# Computational notebook: a nanobody against a sigma factor region 4 type 2 domain protein

The target is the RNA polymerase sigma factor 70 region 4 type 2 domain-containing protein from Verrucomicrobiota bacterium, and the binder is a nanobody; residues are numbered sequentially along each chain shown.

Target sequence: MPGLNAPTAYDYVQGLYRLLAIQAGSSSAAESAVKEIFIQAFEDAGKQLERLDFDGLFRTAFLNGDSYPRKAEPELNGWARKLHQLPEPERFSITLFCLEILPPATIAEITGTTIDTLAERVAKARKELNFQLS

Starting nanobody sequence: QVQLVETGGGLVQAGGSLRLSCATSGFTLSIYPMGWYRQAPGKERELVASIGKSGRTNYADSVKGRFTISRDNAKNTISLEMNSLKPDDTAVYYCNILGLPYGKGENWGQGTQVTVSS

Structure prediction before any mutation:
Amino acid sequence: MPGLNAPTAYDYVQGLYRLLAIQAGSSSAAESAVKEIFIQAFEDAGKQLERLDFDGLFRTAFLNGDSYPRKAEPELNGWARKLHQLPEPERFSITLFCLEILPPATIAEITGTTIDTLAERVAKARKELNFQLS
Amino acid sequence: QVQLVETGGGLVQAGGSLRLSCATSGFTLSIYPMGWYRQAPGKERELVASIGKSGRTNYADSVKGRFTISRDNAKNTISLEMNSLKPDDTAVYYCNILGLPYGKGENWGQGTQVTVSS
Repeated sequence: MPGLNAPTAYDYVQGLYRLLAIQAGSSSAAESAVKEIFIQAFEDAGKQLERLDFDGLFRTAFLNGDSYPRKAEPELNGWARKLHQLPEPERFSITLFCLEILPPATIAEITGTTIDTLAERVAKARKELNFQLS
Repeated sequence: QVQLVETGGGLVQAGGSLRLSCATSGFTLSIYPMGWYRQAPGKERELVASIGKSGRTNYADSVKGRFTISRDNAKNTISLEMNSLKPDDTAVYYCNILGLPYGKGENWGQGTQVTVSS
């Protein structure tokens, strides 16, 4: 559980995949994007996992968001589909918050907002979408 | 090893123009967002322009319409064209990688001084 223990490299990569799958509405597009982001970052770090700043994987995903494909009719069900339908800039930060991989302060920093604004957006999304964050 | 080398600064009169260049090496430029920062004496370093891998750009309000960031991945170069310069633009300018997902290592170059006289 990410609450008491730091996420592992596997947790970060799985979180990145889940984020990108929701953003793109496509598992194949998400897989391709994760490979690009993680593999290249790993190679640029000299193939040393201890040199990776895993928060930076999400920063790359955010800053390059316009270069990733996005299906209007997503291959998603349930709450993931509802998250996909949120507008930006809110969708990225709310989705990442729901994945519980990064602290809220880090999410706010990555997306260029405040913790208060993020909390407000999440509260509005929970009420509007009537879903339970886990 | 990441290296960033800034050039193109100098002394110009208000209303003038400069073009800054950032030579990059040690990472795969084509996949990372890049930014130009500036730091005036006694102030914190601030991001003034950014560019994503697809070419989407963002600018600080203080430089919108006057500055243009661009990238040339084949030449490993990021540029900042600065027009209508003001004395308030006086600073040391630095480029850096915005999305680089490794370490606390500092990759900052020495920067390039831009001085705008009235």

All structures and all changes in binding described here are computed by a structure prediction model; nothing has been measured in a laboratory.

Trial 1. The first variant carries Lys53Phe, in CDR2 of the nanobody, and the modelled interface deteriorates sharply. In the starting design, Lys53 forms a salt bridge with target Glu36, packs against Asn64 and Ser67, and hydrogen-bonds to Asn64 through its backbone. With Phe53 the model finds no placement it can trust. A likely reason is the lost positive charge, since phenylalanine cannot pair with Glu36. The starting design remains the working design.

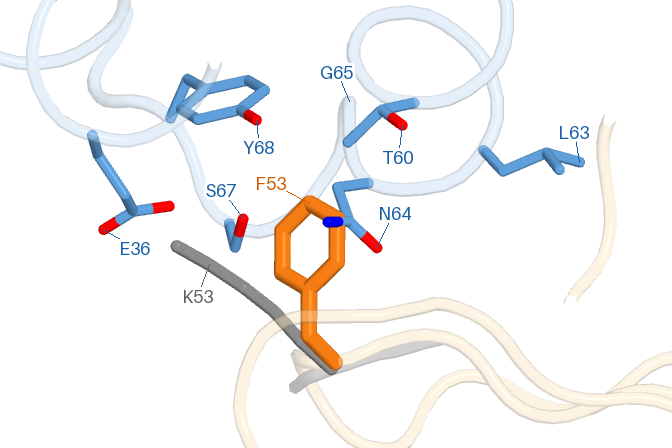
Lys53Phe, laid onto the earlier design's pose, with the old side chain gray, the new one orange and target residues including Glu36, Asn64 and Ser67 blue. Each close-up shows one of several predicted models, with close polar atoms joined by dashes; the text follows the consensus of the predictions, so the two can differ.

Trial 2. Thr28Ile/Ser54Gly/Gly99Phe changes one residue in each CDR, and this variant is a far poorer predicted binder. Before the change, Thr28 hydrogen-bonds to and packs on target Gln40, Ser54 hydrogen-bonds to Asp66 and rests on Ser67, and the backbone of Gly99 hydrogen-bonds to Thr60. None of the three replacements has a reliable modelled position. Two small polar side chains disappear and a bulky ring arrives, so lost polarity or crowding could each contribute, but the trial cannot separate them. The working design is unchanged.

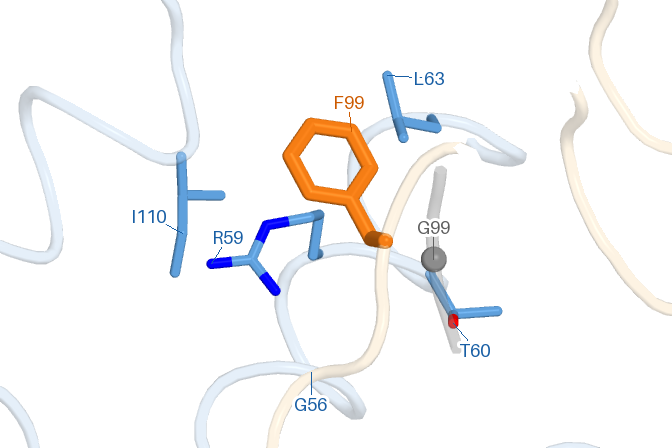
Gly99Phe, laid onto the earlier design's pose, near target residues including Arg59, Thr60 and Leu63.

Trial 3. Phe27Met/Tyr32Lys (both CDR1) and Gly103Ser (CDR3) are combined next, and together they are predicted to be strongly deleterious. Tyr32 is the main contact among them, packing on target Asp44 and hydrogen-bonding to it; Phe27 only grazes Asp44, and Gly103 only grazes Arg51. The variant has no dependable modelled pose. Lysine's charge is opposite to that of Asp44, so charge alone does not explain the result; loss of the aromatic ring at position 32 may matter more, though the three mutations cannot be told apart. The variant is set aside.

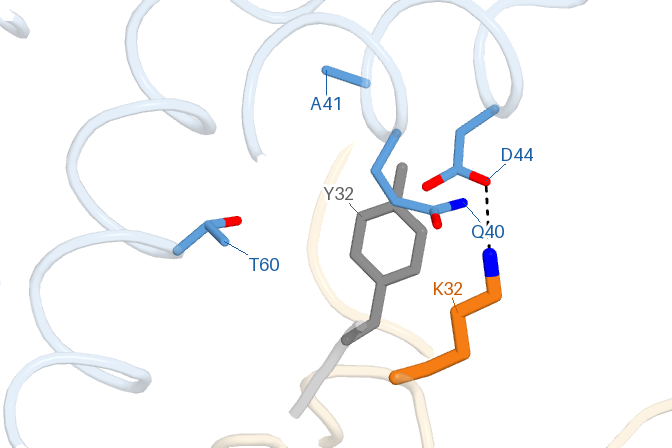
Tyr32Lys near target residues Gln40, Ala41, Asp44 and Thr60.

Trial 4. Ile31Lys, in CDR1, is tested alone, and the modelled interaction gets much weaker. Ile31 packs on target Glu36 and Gln40, while its backbone hydrogen-bonds to Asn64. Lys31 gives no pose the model is sure of. A positive charge beside Glu36 would seem favorable, so the contacts do not explain this loss. The starting design is kept.

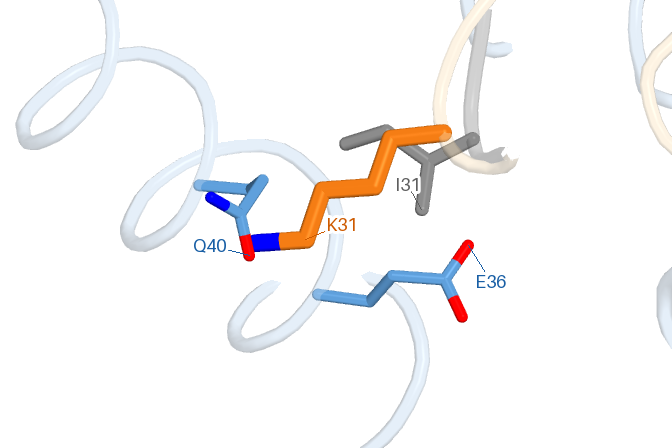
Ile31Lys, laid onto the earlier design's pose, beside target Glu36 and Gln40.

Trial 5. This variant joins Tyr32Leu in CDR1 with Tyr102Phe/Gly103Asp in CDR3, and it is expected to hurt binding badly. Tyr32 makes its hydrogen bond and packing contact with target Asp44; Tyr102 packs across Asp44, Ala45 and Arg51; Gly103 lies at the edge of Arg51. The model cannot place the new side chains with confidence. Leucine and phenylalanine both lack tyrosine's hydroxyl, so reduced polarity near Asp44 is one possible cause, but no single mutation can be blamed. The working design is still the starting one.

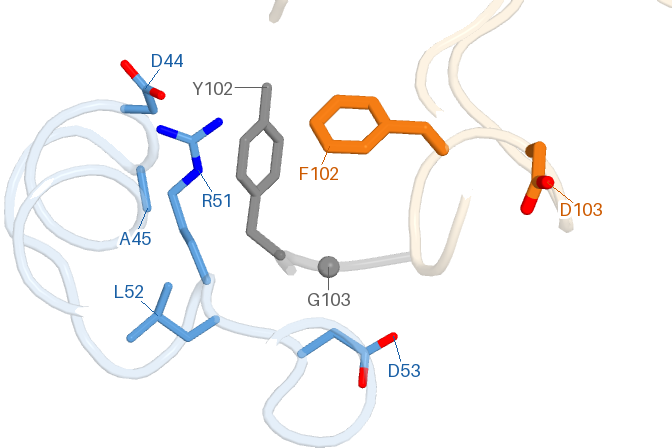
Tyr102Phe and Gly103Asp, laid onto the earlier design's pose, near target residues including Asp44, Ala45 and Arg51.

Trial 6. Leu100Met, in CDR3, is a better predicted binder. Leu100 has only a marginal contact with target Gly56, and Met100 has equally marginal ones with Asp53 and Gly56. Both side chains are nonpolar and similar in size, and so small a shift in contacts does not really account for the gain. The variant becomes the working design, so Met100 is carried forward.

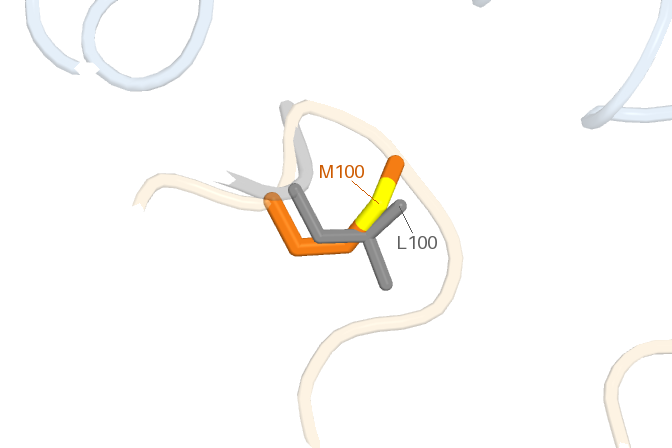
Leu100Met, with no target residue close enough to be drawn.

Trial 7. Ile31Lys returns, now alongside Met100, and is again predicted to be strongly deleterious. The isoleucine it replaces has the same contacts as before: packing on target Glu36 and Gln40, plus the backbone hydrogen bond to Asn64. Once more the lysine variant lacks a trustworthy pose. Met100 evidently does not make Lys31 acceptable, and the contacts still do not say why. The working design keeps Ile31.

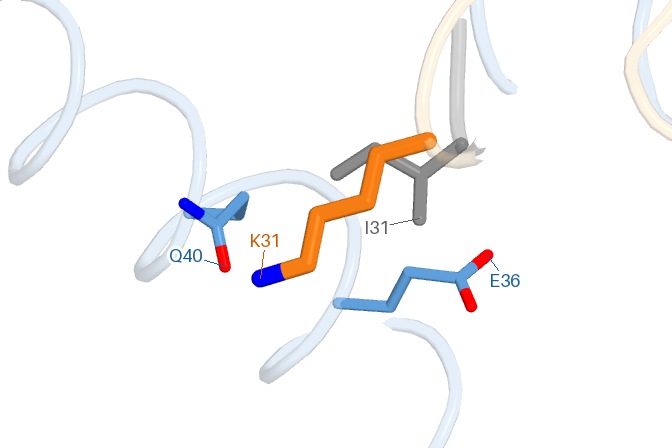
Ile31Lys in the later background, laid onto the earlier design's pose, beside target Glu36 and Gln40.

Trial 8. Ile31Lys is combined with Met34Val, also in CDR1, and Asn58Phe, in CDR2; the modelled interface deteriorates greatly. Of the original residues, only Ile31 has steady contacts, those with target Glu36, Gln40 and Asn64. Met34 and Asn58 have none. No confident arrangement emerges for the variant, and the contacts do not show which mutation is responsible. It is not carried forward.

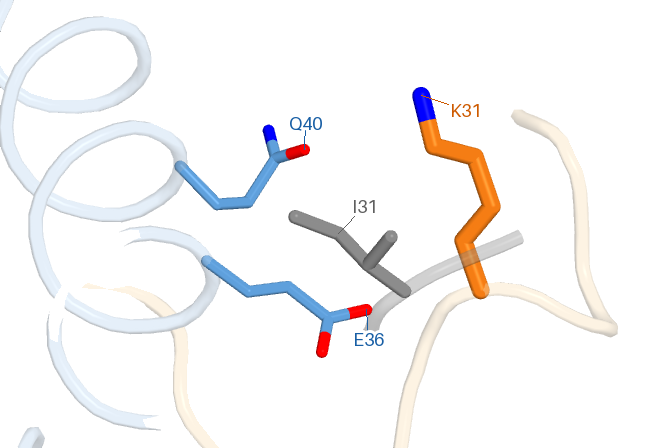
Ile31Lys, from the triple variant, beside target Glu36 and Gln40.

Trial 9. Leu29Ile, in CDR1, is predicted to be neutral. Neither side chain has a steady contact with the target, and the two are nonpolar isomers of equal size, which fits the lack of effect. The one recorded difference lies elsewhere: binder Pro101 no longer packs on target Leu57, with no clear cost. Leu29 stays in the working design.

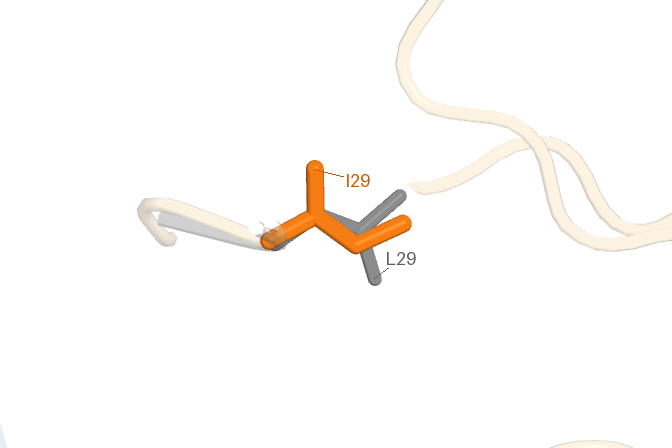
Leu29Ile, with no target residue close enough to be drawn.

Trial 10. Ile31Lys/Asn58Phe/Gly105Asp spans all three CDRs, and the result is a much poorer predicted binder. Ile31 again supplies the only steady contacts at these positions, with target Glu36, Gln40 and Asn64; Asn58 and Gly105 have none. The new side chains cannot be placed reliably. Since Ile31Lys has already done badly alone in this background, it may contribute here, but the share of the other two is unknown. The working design does not change.

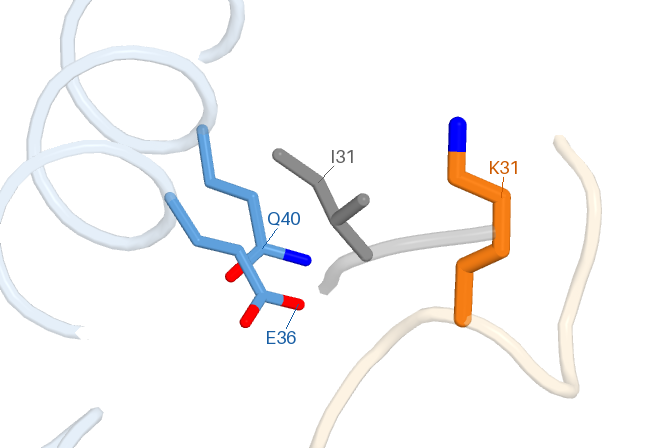
Ile31Lys, from the variant with Asn58Phe and Gly105Asp, beside target Glu36 and Gln40.

Trial 11. Leu29Ile/Ile31Lys/Met34Val, all in CDR1, is tested as a set, and the modelled interface improves. Lys31 packs on target Gln40 and keeps the backbone hydrogen bond to Asn64, though the packing on Glu36 is gone. Positions 29 and 34 still have no steady contact. Nearby, Tyr32 gains packing on Gln40, Ser50 packs on Leu63, and Ser54 exchanges its hydrogen bond to Asp66 for one to Ser67, while Thr28 loses its contacts with Gln40. Lysine alone fared badly and Leu29Ile alone was neutral, so the gain probably depends on the combination. All three mutations enter the working design.

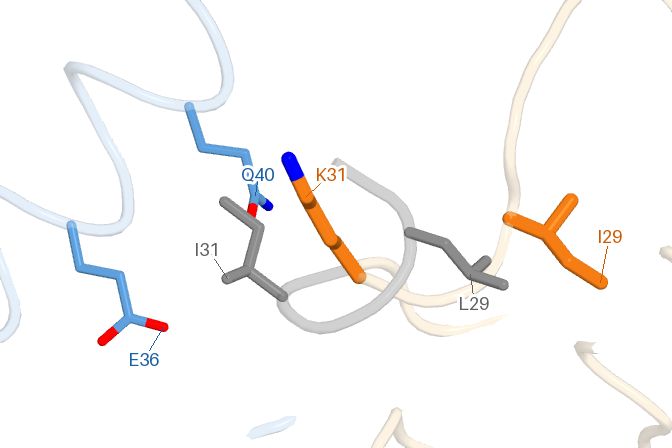
Ile31Lys and Leu29Ile, with target Glu36 and Gln40.

Trial 12. Val34Met, which restores the original CDR1 residue, is joined by Leu98Ile/Lys104Ser in CDR3, and the modelled interaction becomes far weaker. Leu98 packs on target Arg59 and Leu63, Lys104 packs on Asp53, and Val34 touches nothing steadily. The variant has no secure pose. Serine removes a positive charge near Asp53, a plausible part of the loss, but the mutations are not separated. The working design retains Val34, Leu98 and Lys104.

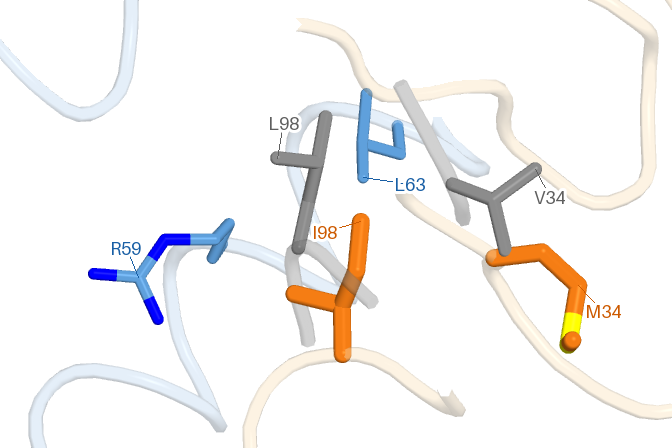
Leu98Ile and Val34Met near target Arg59 and Leu63.

Trial 13. Tyr102Asp, a single CDR3 mutation, is expected to hurt binding severely. Tyr102 packs on target Asp44, Ala45 and Arg51; Asp102 has only faint contact with Arg51 and Asp53. Arg56 gains packing on Phe62 and Pro101 on Ala45, but Leu98 loses Leu63. The likely reason is the exchange of a broad aromatic surface for a short, negatively charged side chain in a region containing Asp44 and Asp53. Tyr102 stays.

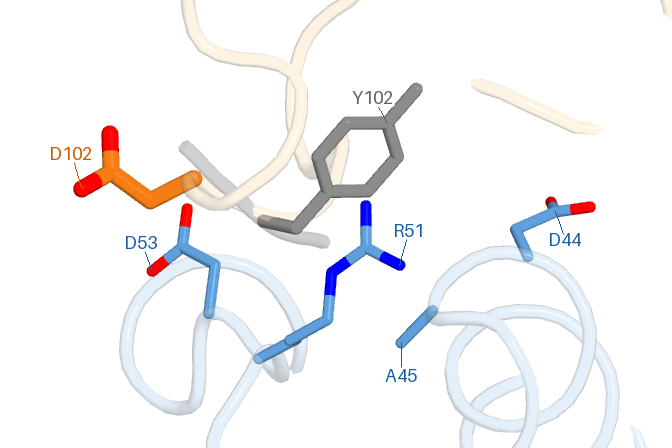
Tyr102Asp near target residues Asp44, Ala45, Arg51 and Asp53.

Trial 14. Tyr32Asp, in CDR1, is likewise predicted to be strongly deleterious. Tyr32 now packs on both target Gln40 and Asp44 and hydrogen-bonds to Asp44, whereas Asp32 yields no confident pose. Losing the aromatic ring probably matters, and a second negative charge near Asp44 may add repulsion. The working design keeps its tyrosine.

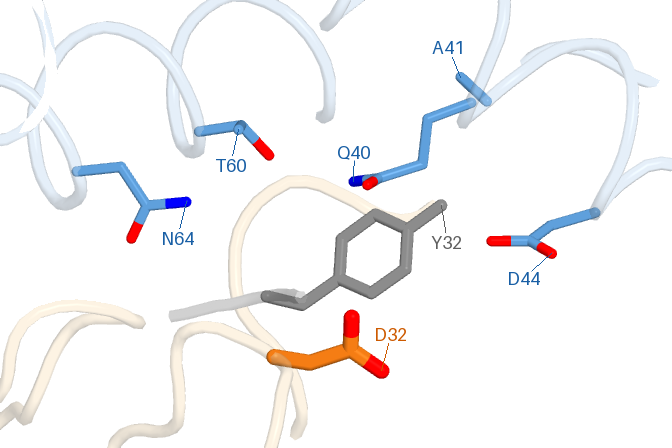
Tyr32Asp, laid onto the earlier design's pose, near target residues including Gln40 and Asp44.

Trial 15. Asn58Phe, in CDR2, is tested by itself in the current background, and it is predicted to be beneficial. Asn58 brushes target Leu63, while Phe58 has no steady contact at all, so direct contacts do not explain the improvement. The variant becomes the working design.

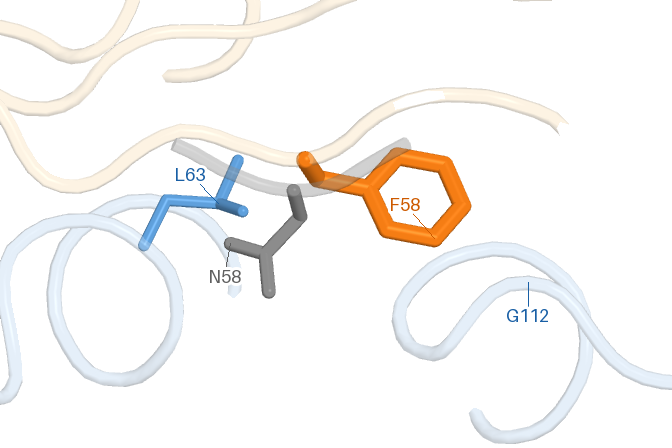
Asn58Phe near target Leu63 and Gly112.

The best design overall is this last one, with Leu29Ile, Ile31Lys, Met34Val, Asn58Phe and Leu100Met. It is a far better predicted binder than the starting nanobody.

Final nanobody sequence: QVQLVETGGGLVQAGGSLRLSCATSGFTISKYPVGWYRQAPGKERELVASIGKSGRTFYADSVKGRFTISRDNAKNTISLEMNSLKPDDTAVYYCNILGMPYGKGENWGQGTQVTVSS

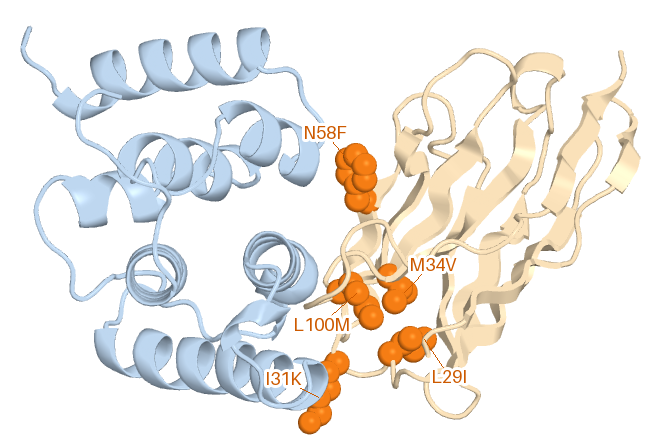
The whole final complex, with the target pale blue, the binder pale orange and the side chains that differ from the start shown as orange spheres.

What this target wants, as far as the predictions go, is a binder that matches an acidic surface interspersed with nonpolar patches. The clearest requirements are at three binder positions. Position 53 favors lysine, which pairs with target Glu36; phenylalanine there is strongly disfavored. Position 32 favors tyrosine against Gln40 and Asp44: aspartate fails alone, and lysine and leucine fail within combinations. Position 102 also favors tyrosine, packed on Asp44, Ala45 and Arg51; aspartate is strongly disfavored, while phenylalanine was tested only in a losing combination.

Other lessons are less certain. Leu98 on Leu63 and Lys104, which packs on Asp53 and forms a salt bridge with Asp55 in the final model, look worth keeping, but they were changed only together. Pro33 and Pro101 supply further contacts and were never varied. Lysine at position 31 is favored only alongside Ile29 and Val34, and fails in every other setting tried, so it should not be introduced alone. Phe58 helps in the final background, yet it appeared in two losing combinations, and neither its benefit nor that of Met100 is explained by contacts. The predictions therefore favor keeping the lysines and tyrosines that face the acidic residues, avoiding new negative charge beside Asp44, and testing CDR1 changes as sets as well as singly.